The binder covered a mostly helical surface of the putative prophage protein Ps3 from Methanococcus maripaludis, where aromatic and aliphatic side chains lay beside several glutamates. All structures here were modeled, and every binding effect is a prediction rather than a measurement.

Target sequence: MDNNCTIQIFDVAKWFLNKESMSHKKLQKLCYYALSWYSAVYDKELIPTVEFEAWVHGPVIRELYENYKSYKFFDIPKETEKPDFSKELNNFLDSIYETYGEMSGDELESLTHQEEPWINARMGLKDYESSKNIINNEIIKKFYRNMMEKITN

Starting binder sequence: MRRRTRRMLRRLRRVLDKLKKHSDDGDDEDDEEEKRRLRLILLILFHILPQSGGGSDDRPEIRELRREVNDYFKDHGDDDDDSFKSWLQQ

Predicted structure:
């Protein structure tokens, strides 16, 4: 069994919350970028069971929403214990936090609105229309791999 | 220039300078892991910076930094016949 990679999305969320208290919106976007870049860099999904829905305010993982929605507009408290991840995964998540973690939830939302994965899943919808449309994971992987190729042109 | 953008520019410059140091002299195994991490950070920061949306900002320092980053990846990118994963993992 290869269960030393039995990582749940709640573990990734707690990893970011161990860095700081943050809004639900910011947490969702950090998890989105972590899983999205992981799939592009490693050519496999960190957590294959996770699906992103294309909500008005950007990509959302429903499980995280259900778990943290009671905080409403208040920040989710900081976690005091860091999840036990491999050195490689910790380094990868540090890279995500050192970059995207400087942005507010609103800035991260705006960034996702400019990117193909969310846009594609919203095709045909008005900006204000709610949606549970699933963002295609192959489109996510291709978009972030393409981003790497563009920088060399 | 907005304060967040200026902070991102400083971080981008710092990461690029660290990467140039590793290219000049490092053969340490710890250096290779750090170089891979810094390359990913550089890539993400480069993508975020033009899209921060704080107005159209064509300042020379931003243009120059974009050129330097682009040159770095071109010098260490696909021209070395490595796969995408190999490029990031070098």

The starting binder, a 90-residue minibinder, served as the first baseline. Its helix 2 laid Leu40, Leu43, Ile44 and Ile48 across a patch including target Trp37, Phe92, Tyr100 and Met148. Helix 1 offered arginines to target glutamates, while helix 3 met target Ile151.

## Design 1

Replacing Phe84 with Leu and Lys85 with Glu left predicted affinity about level with the baseline. In helix 4, Leu84 packed against target Met148, which Phe84 had only grazed, and Glu85 formed a new salt bridge with target Arg145. These contacts brought no evident gain, and neither replacement was kept.

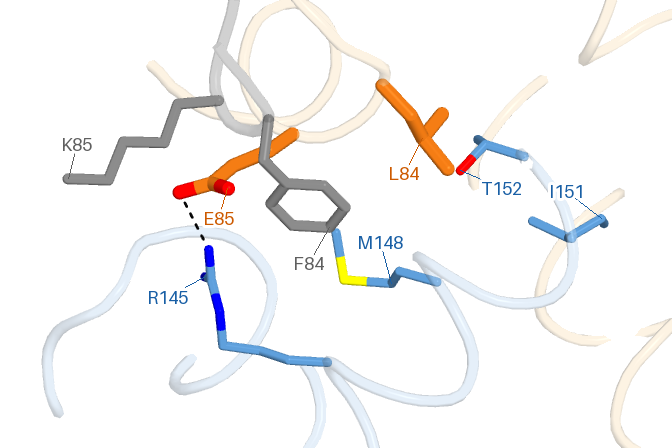
Phe84 to Leu and Lys85 to Glu near target Arg145 and Met148, with old side chains gray, new ones orange and target residues blue. Here and below, any dashes link polar atoms that lie close in one sampled model; the description keeps to bonds found in a majority of the models.

## Design 2

With Glu33 to Asp and Leu45 to Tyr, both in helix 2, modeled binding was indistinguishable from the baseline's. The shorter Asp33 lost the hydrogen bond to target Asn91. Tyr45 still rested on target Thr99 and added hydrogen bonds to Glu102 and the Glu98 backbone. Gains and losses may have canceled, and the baseline stood.

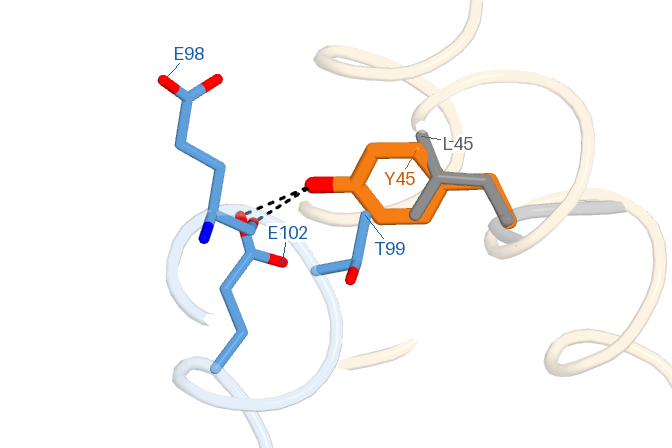
Leu45 to Tyr beside target Glu98, Thr99 and Glu102.

## Design 3

After Phe73 to Ser and Lys85 to Val, predicted engagement with the target faded. Phe73 in helix 3 had covered target Ile151, whereas the small, polar serine made no lasting contact. Val85 reached target Thr152 but apparently could not compensate, and both were dropped.

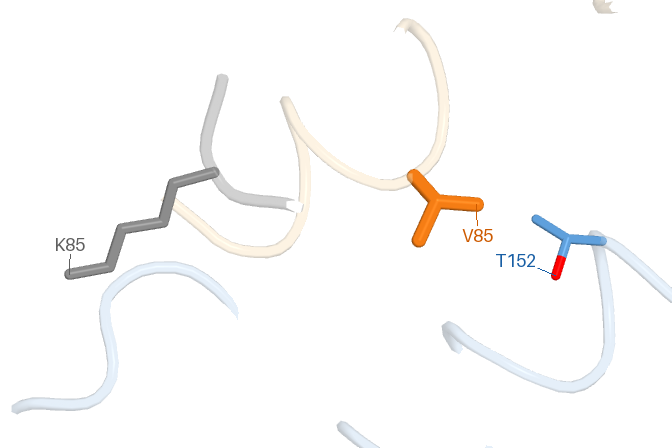
Lys85 to Val beside target Thr152.

## Design 4

Gln51 to Arg with Lys85 to Glu produced no real departure in predicted affinity. Arg51, in a loop, retained the contact with target Leu111 and added a salt bridge to Glu115, while Glu85 found no stable partner this time. An exposed charge pair may gain little over hydration. The baseline was unchanged.

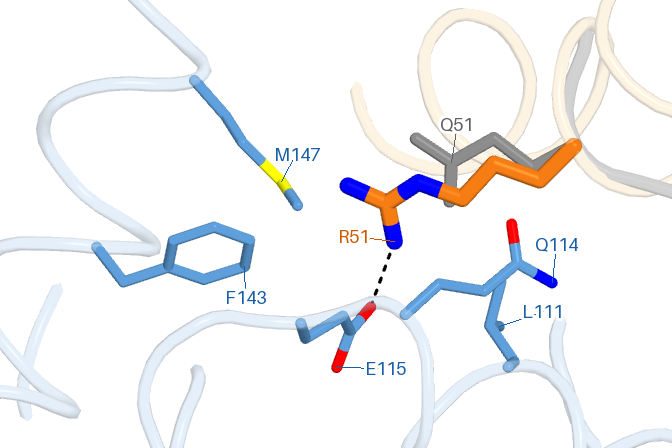
Gln51 to Arg near target Leu111 and Glu115.

## Design 5

Glu33 to Ala, Ile44 to Pro and Lys85 to Glu gave far inferior predicted binding and were discarded. The complex could not be modeled reliably. Glu33 had hydrogen-bonded to target Asn91, and Ile44 had nestled against Trp37, Thr99 and Tyr100. Proline plausibly disrupted helix 2, though its effect was not isolated.

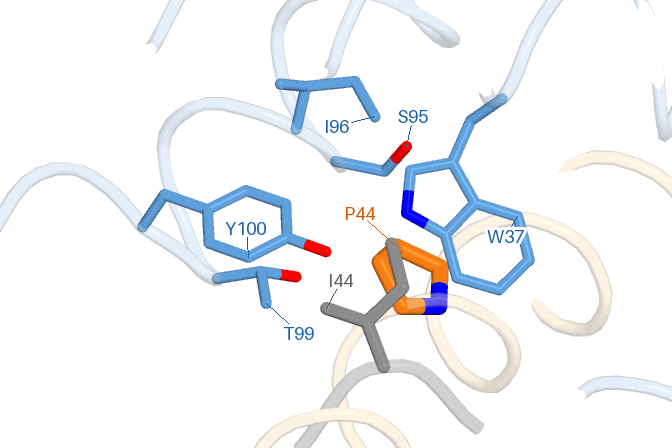
Ile44 to Pro among target Trp37, Thr99 and Tyr100.

## Design 6

With Gln51 to Asn and Phe84 to Glu, modeled engagement remained steady. Asn51 fell short of target Leu111, and Glu84 gave up a marginal contact with target Met148. Neither original contact seemed essential, and the baseline stayed.

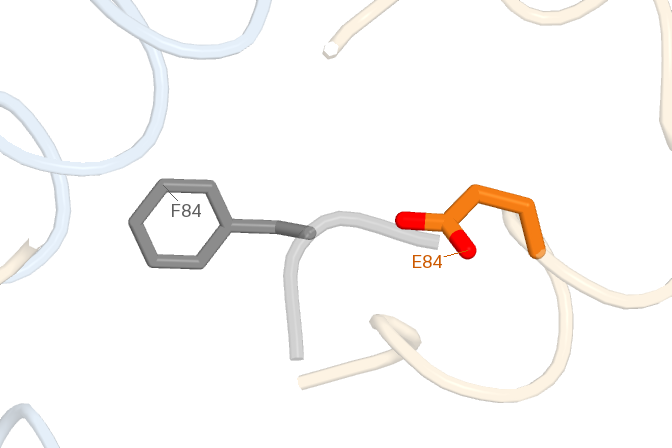
Phe84 to Glu, with no target residue near enough to be drawn.

## Design 7

Leu43 to Phe and Phe46 to Arg brought a steep decline in predicted affinity, and neither was kept. No dependable binding geometry emerged. Leu43 had sat against target Trp37, Met148 and Ile151, with Phe46 also on Ile151. Extra bulk, a charge beside that nonpolar patch, or both could have been responsible.

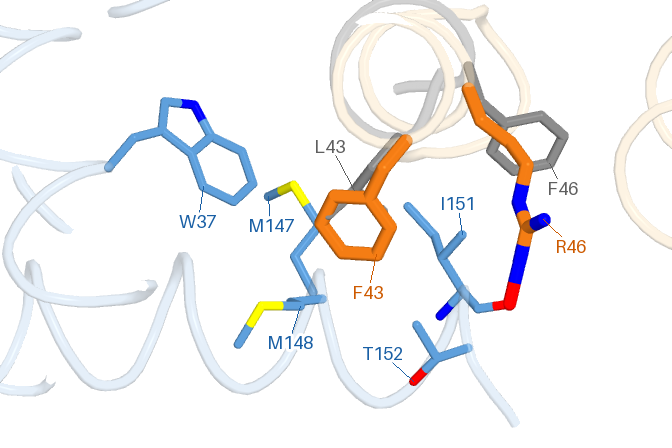
Leu43 to Phe and Phe46 to Arg near target Trp37, Met148 and Ile151.

## Design 8

The design carrying Arg11 to Ser, Glu33 to Trp and Leu40 to Asn was predicted to bind far worse than the baseline and was set aside. Its placement was uncertain. Arg11 and Glu33 had hydrogen-bonded to the target's Glu98 backbone and Asn91, respectively. Leu40 had covered target Phe92 and Ser95, where a polar amide may have been costly to bury.

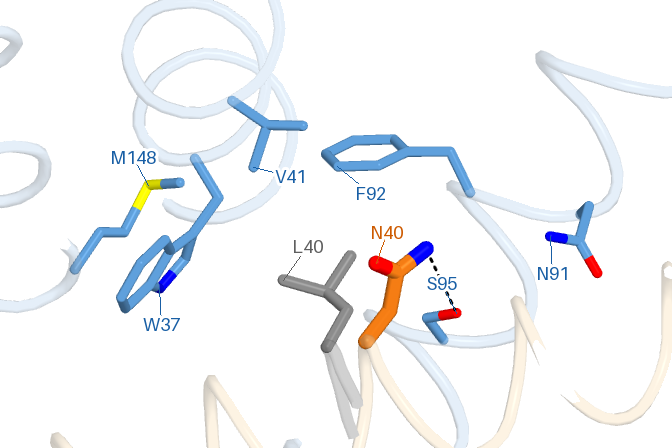
Leu40 to Asn near target Trp37, Phe92 and Ser95.

## Design 9

With Arg37 to Leu, Leu43 to Lys and Ile48 to Asp, predicted engagement fell sharply, and the baseline held. No trustworthy complex was obtained. Leucine could not reproduce Arg37's salt bridge to target Glu98, and charges replaced side chains that had faced target Trp37, Tyr100 and Met103. Any of these could have contributed.

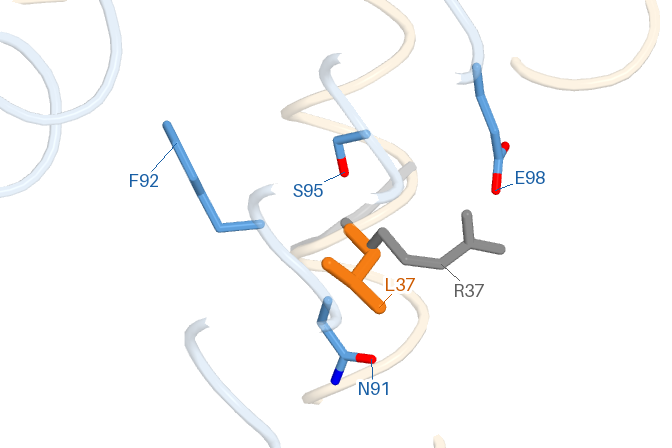
Arg37 to Leu near target Ser95 and Glu98, with the variant overlaid on the earlier pose.

## Design 10

Arg37 to Ala and Ile48 to Val caused a large drop in predicted affinity and were not retained. The model left the binder's position unresolved. Alanine removed the charge that had paired with target Glu98, while valine shortened a side chain lying against target Thr99, Tyr100 and Met103. Their shares of the loss could not be separated.

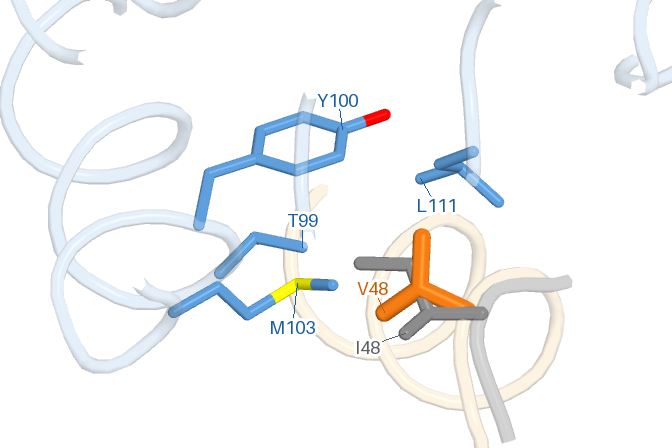
Ile48 to Val near target Thr99, Tyr100 and Met103.

## Design 11

Set against the baseline, Leu43 to Phe with Asp78 to Leu was inferior in modeled binding and was dropped. Phe43 met target Trp37, Met148 and Ile151 as leucine had, and Leu78 in helix 4 merely brushed Ile151. Binder His47 lost its hydrogen bond to target Glu115, and the helix 1 arginines shifted partners, suggesting a less favorable seating.

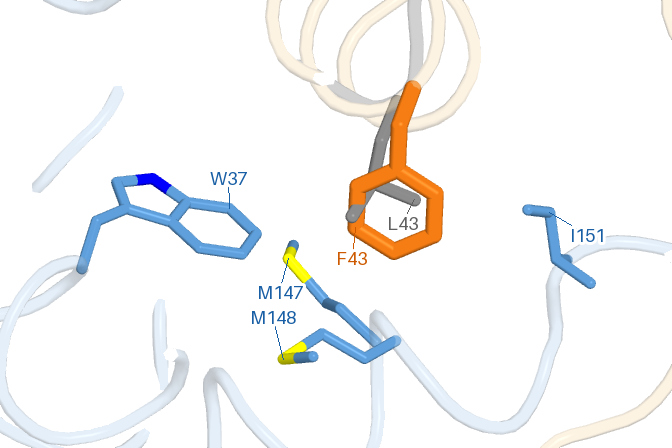
Leu43 to Phe among target Trp37, Met148 and Ile151.

## Design 12

After Arg37 to Ser and Leu43 to Phe, modeled engagement faded drastically, so the baseline remained. The binder could not be placed with confidence. Giving up the salt bridge to target Glu98 while enlarging the side chain against target Trp37 may have been too much for this version of the interface.

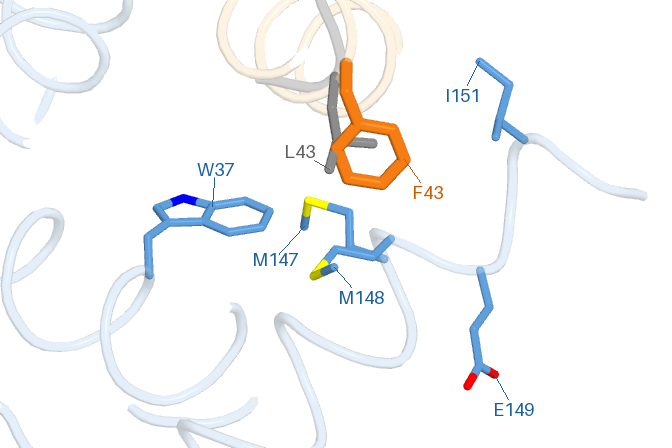
Leu43 to Phe near target Trp37, Met147 and Met148.

## Design 13

Ile41 to Lys with Asp80 to Leu improved predicted affinity and became the baseline. Lys41 preserved the packing on target Ser95 and Thr99 and added a salt bridge to Glu98. Its hydrocarbon stem and charged tip seemed well suited to this boundary between nonpolar and acidic surface. Position 80 stayed off the target, though an indirect contribution remained possible.

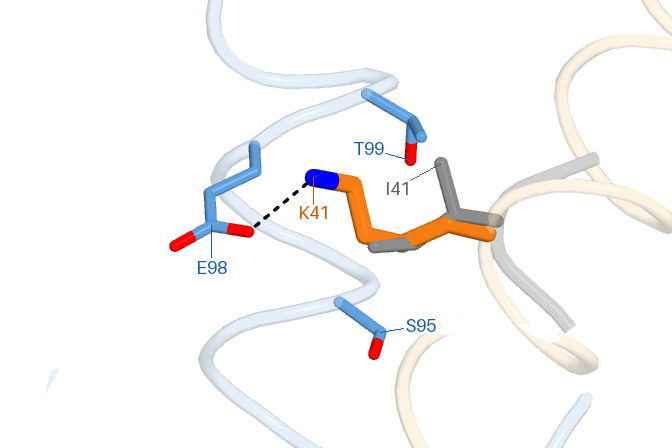
Ile41 to Lys beside target Ser95, Glu98 and Thr99.

## Design 14

With Arg37 to Ser and Asn70 to Gln, predicted binding was superior to the baseline's, and both were carried forward. Ser37 exchanged the salt bridge with target Glu98 for a hydrogen bond to Ser95. The longer Gln70 settled against target Ile151, which asparagine had scarcely reached, although binder His47 lost packing on target Trp37 and Phe143. Earlier designs lacking Arg37 had fared poorly, but Lys41 now paired with Glu98 and may have made the arginine dispensable.

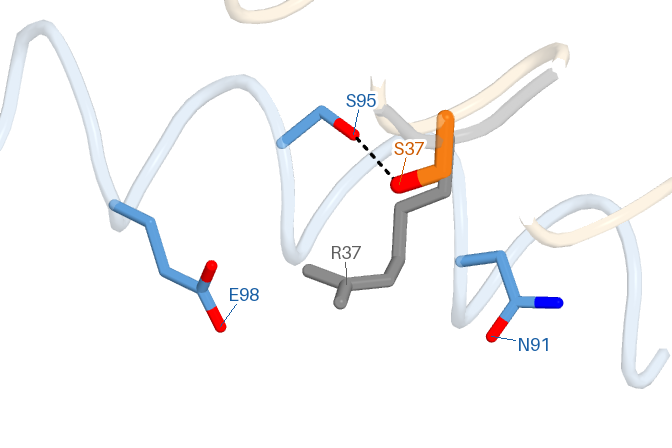
Arg37 to Ser near target Asn91, Ser95 and Glu98.

## Design 15

Leu43 to Phe, Phe84 to Leu and Leu88 to Gln intensified predicted engagement, setting a new baseline. Phe43 kept leucine's target partners, Trp37, Met148 and Ile151. Leu84, where phenylalanine had been disengaged, lay against target Met148 and Glu149 and made a backbone hydrogen bond to Arg145. Position 88 remained out of contact, and binder His47 regained target Phe143. Phe43 had previously appeared only in poorer designs and Leu84 in a neutral one, so the benefit apparently depended on the combination or the altered baseline.

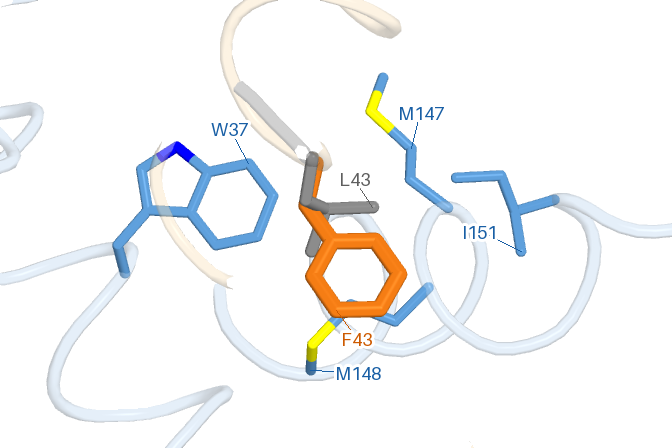
Leu43 to Phe against target Trp37, Met147, Met148 and Ile151.

## Design 16

Ser83 to Gly and Ser86 to Pro lowered predicted affinity and were discarded. Both helix 4 serines had only skimmed the target, and their replacements made no persistent contact. Binder Leu84 and Gln70 lost hydrogen bonds to target Arg145 and Ile151, respectively. Glycine and proline tend to destabilize helices, which could explain these indirect losses.

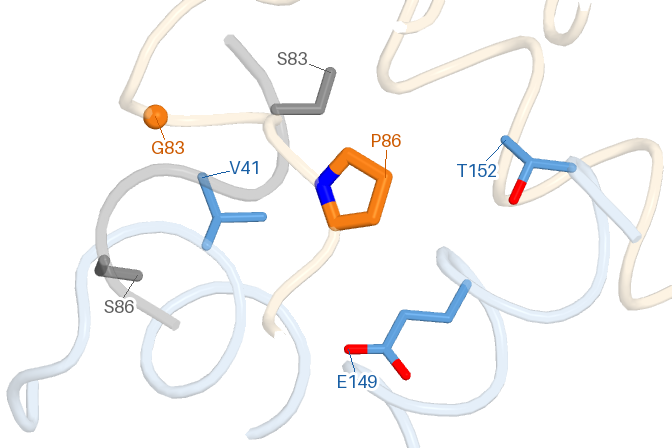
Ser83 to Gly and Ser86 to Pro near target Val41, Glu149 and Thr152.

## Design 17

The design with Val69 to Thr and Trp87 to Leu proved far inferior in modeled binding, and the baseline was retained. The more polar Thr69 let go of target Ile151. Leu87 lay against target Val41 and Tyr42 instead of Arg145, where tryptophan had rested. Binder Leu40, Lys41 and His47 also lost packing, suggesting that the disturbance spread to helix 2.

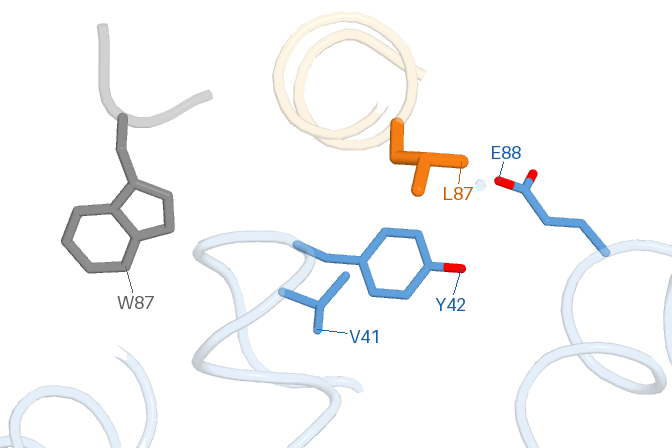
Trp87 to Leu near target Val41, Tyr42 and Glu88.

## Design 18

With Arg11 to Met, His22 to Arg and Asp78 to Leu, predicted engagement held steady, and none was adopted. Met11 traded polar bonds to target Glu98 and Glu102 for packing on them and Thr99, while binder Arg7 picked up the Glu102 salt bridge. Position 22 stayed clear of the target. Leu78 reached target Glu149 as Leu84 lost it, so the exchanges perhaps balanced.

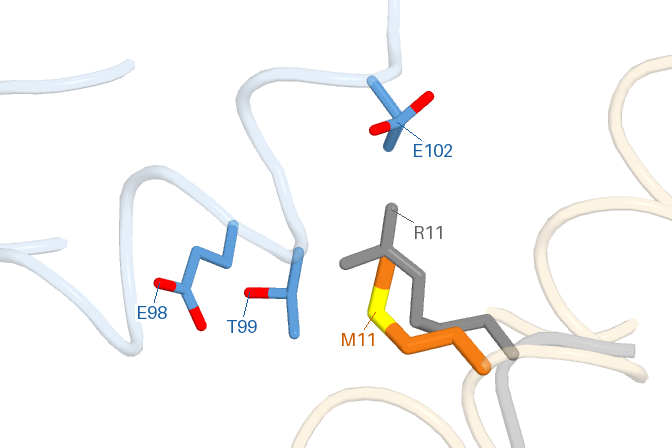
Arg11 to Met beside target Glu98, Thr99 and Glu102.

## What the predictions favor

Design 15 was the best overall, with a confidently modeled interface and far better predicted binding than the start. It carried Arg37 to Ser, Ile41 to Lys, Leu43 to Phe, Asn70 to Gln, Asp80 to Leu, Phe84 to Leu and Leu88 to Gln.

Final binder sequence: MRRRTRRMLRRLRRVLDKLKKHSDDGDDEDDEEEKRSLRLKLFILFHILPQSGGGSDDRPEIRELRREVQDYFKDHGDDLDDSLKSWQQQ

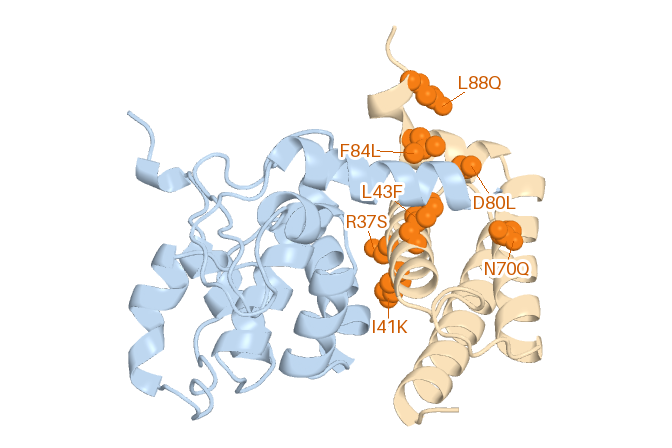
The final complex, with the target pale blue, the binder pale orange and side chains that differ from the start as orange spheres.

The predictions favored a nonpolar face on helix 2, with binder Leu40, Phe43, Ile44 and Ile48 covering target Trp37, Phe92, Tyr100 and Met148, although Phe43 suited only some contexts. Target Ile151 was best surrounded by hydrophobic Phe46, Val69 and Phe73, with Gln70 bonding to its backbone. In helix 4, Leu84 and Trp87 covered target Met148 and Arg145.

At the acidic rim, the favored binder paired Lys41 with target Glu98, Arg4 with Glu107 and His47 with Glu115. Every design without a positive side chain at either 37 or 41 fared far worse, while positions 11 and 51 seemed more tolerant.

Because replacements were always combined, the cautions remain inferences. The models disfavored charged or small polar residues on the nonpolar face, reduced cover over target Ile151, and proline or glycine in the contacting helices.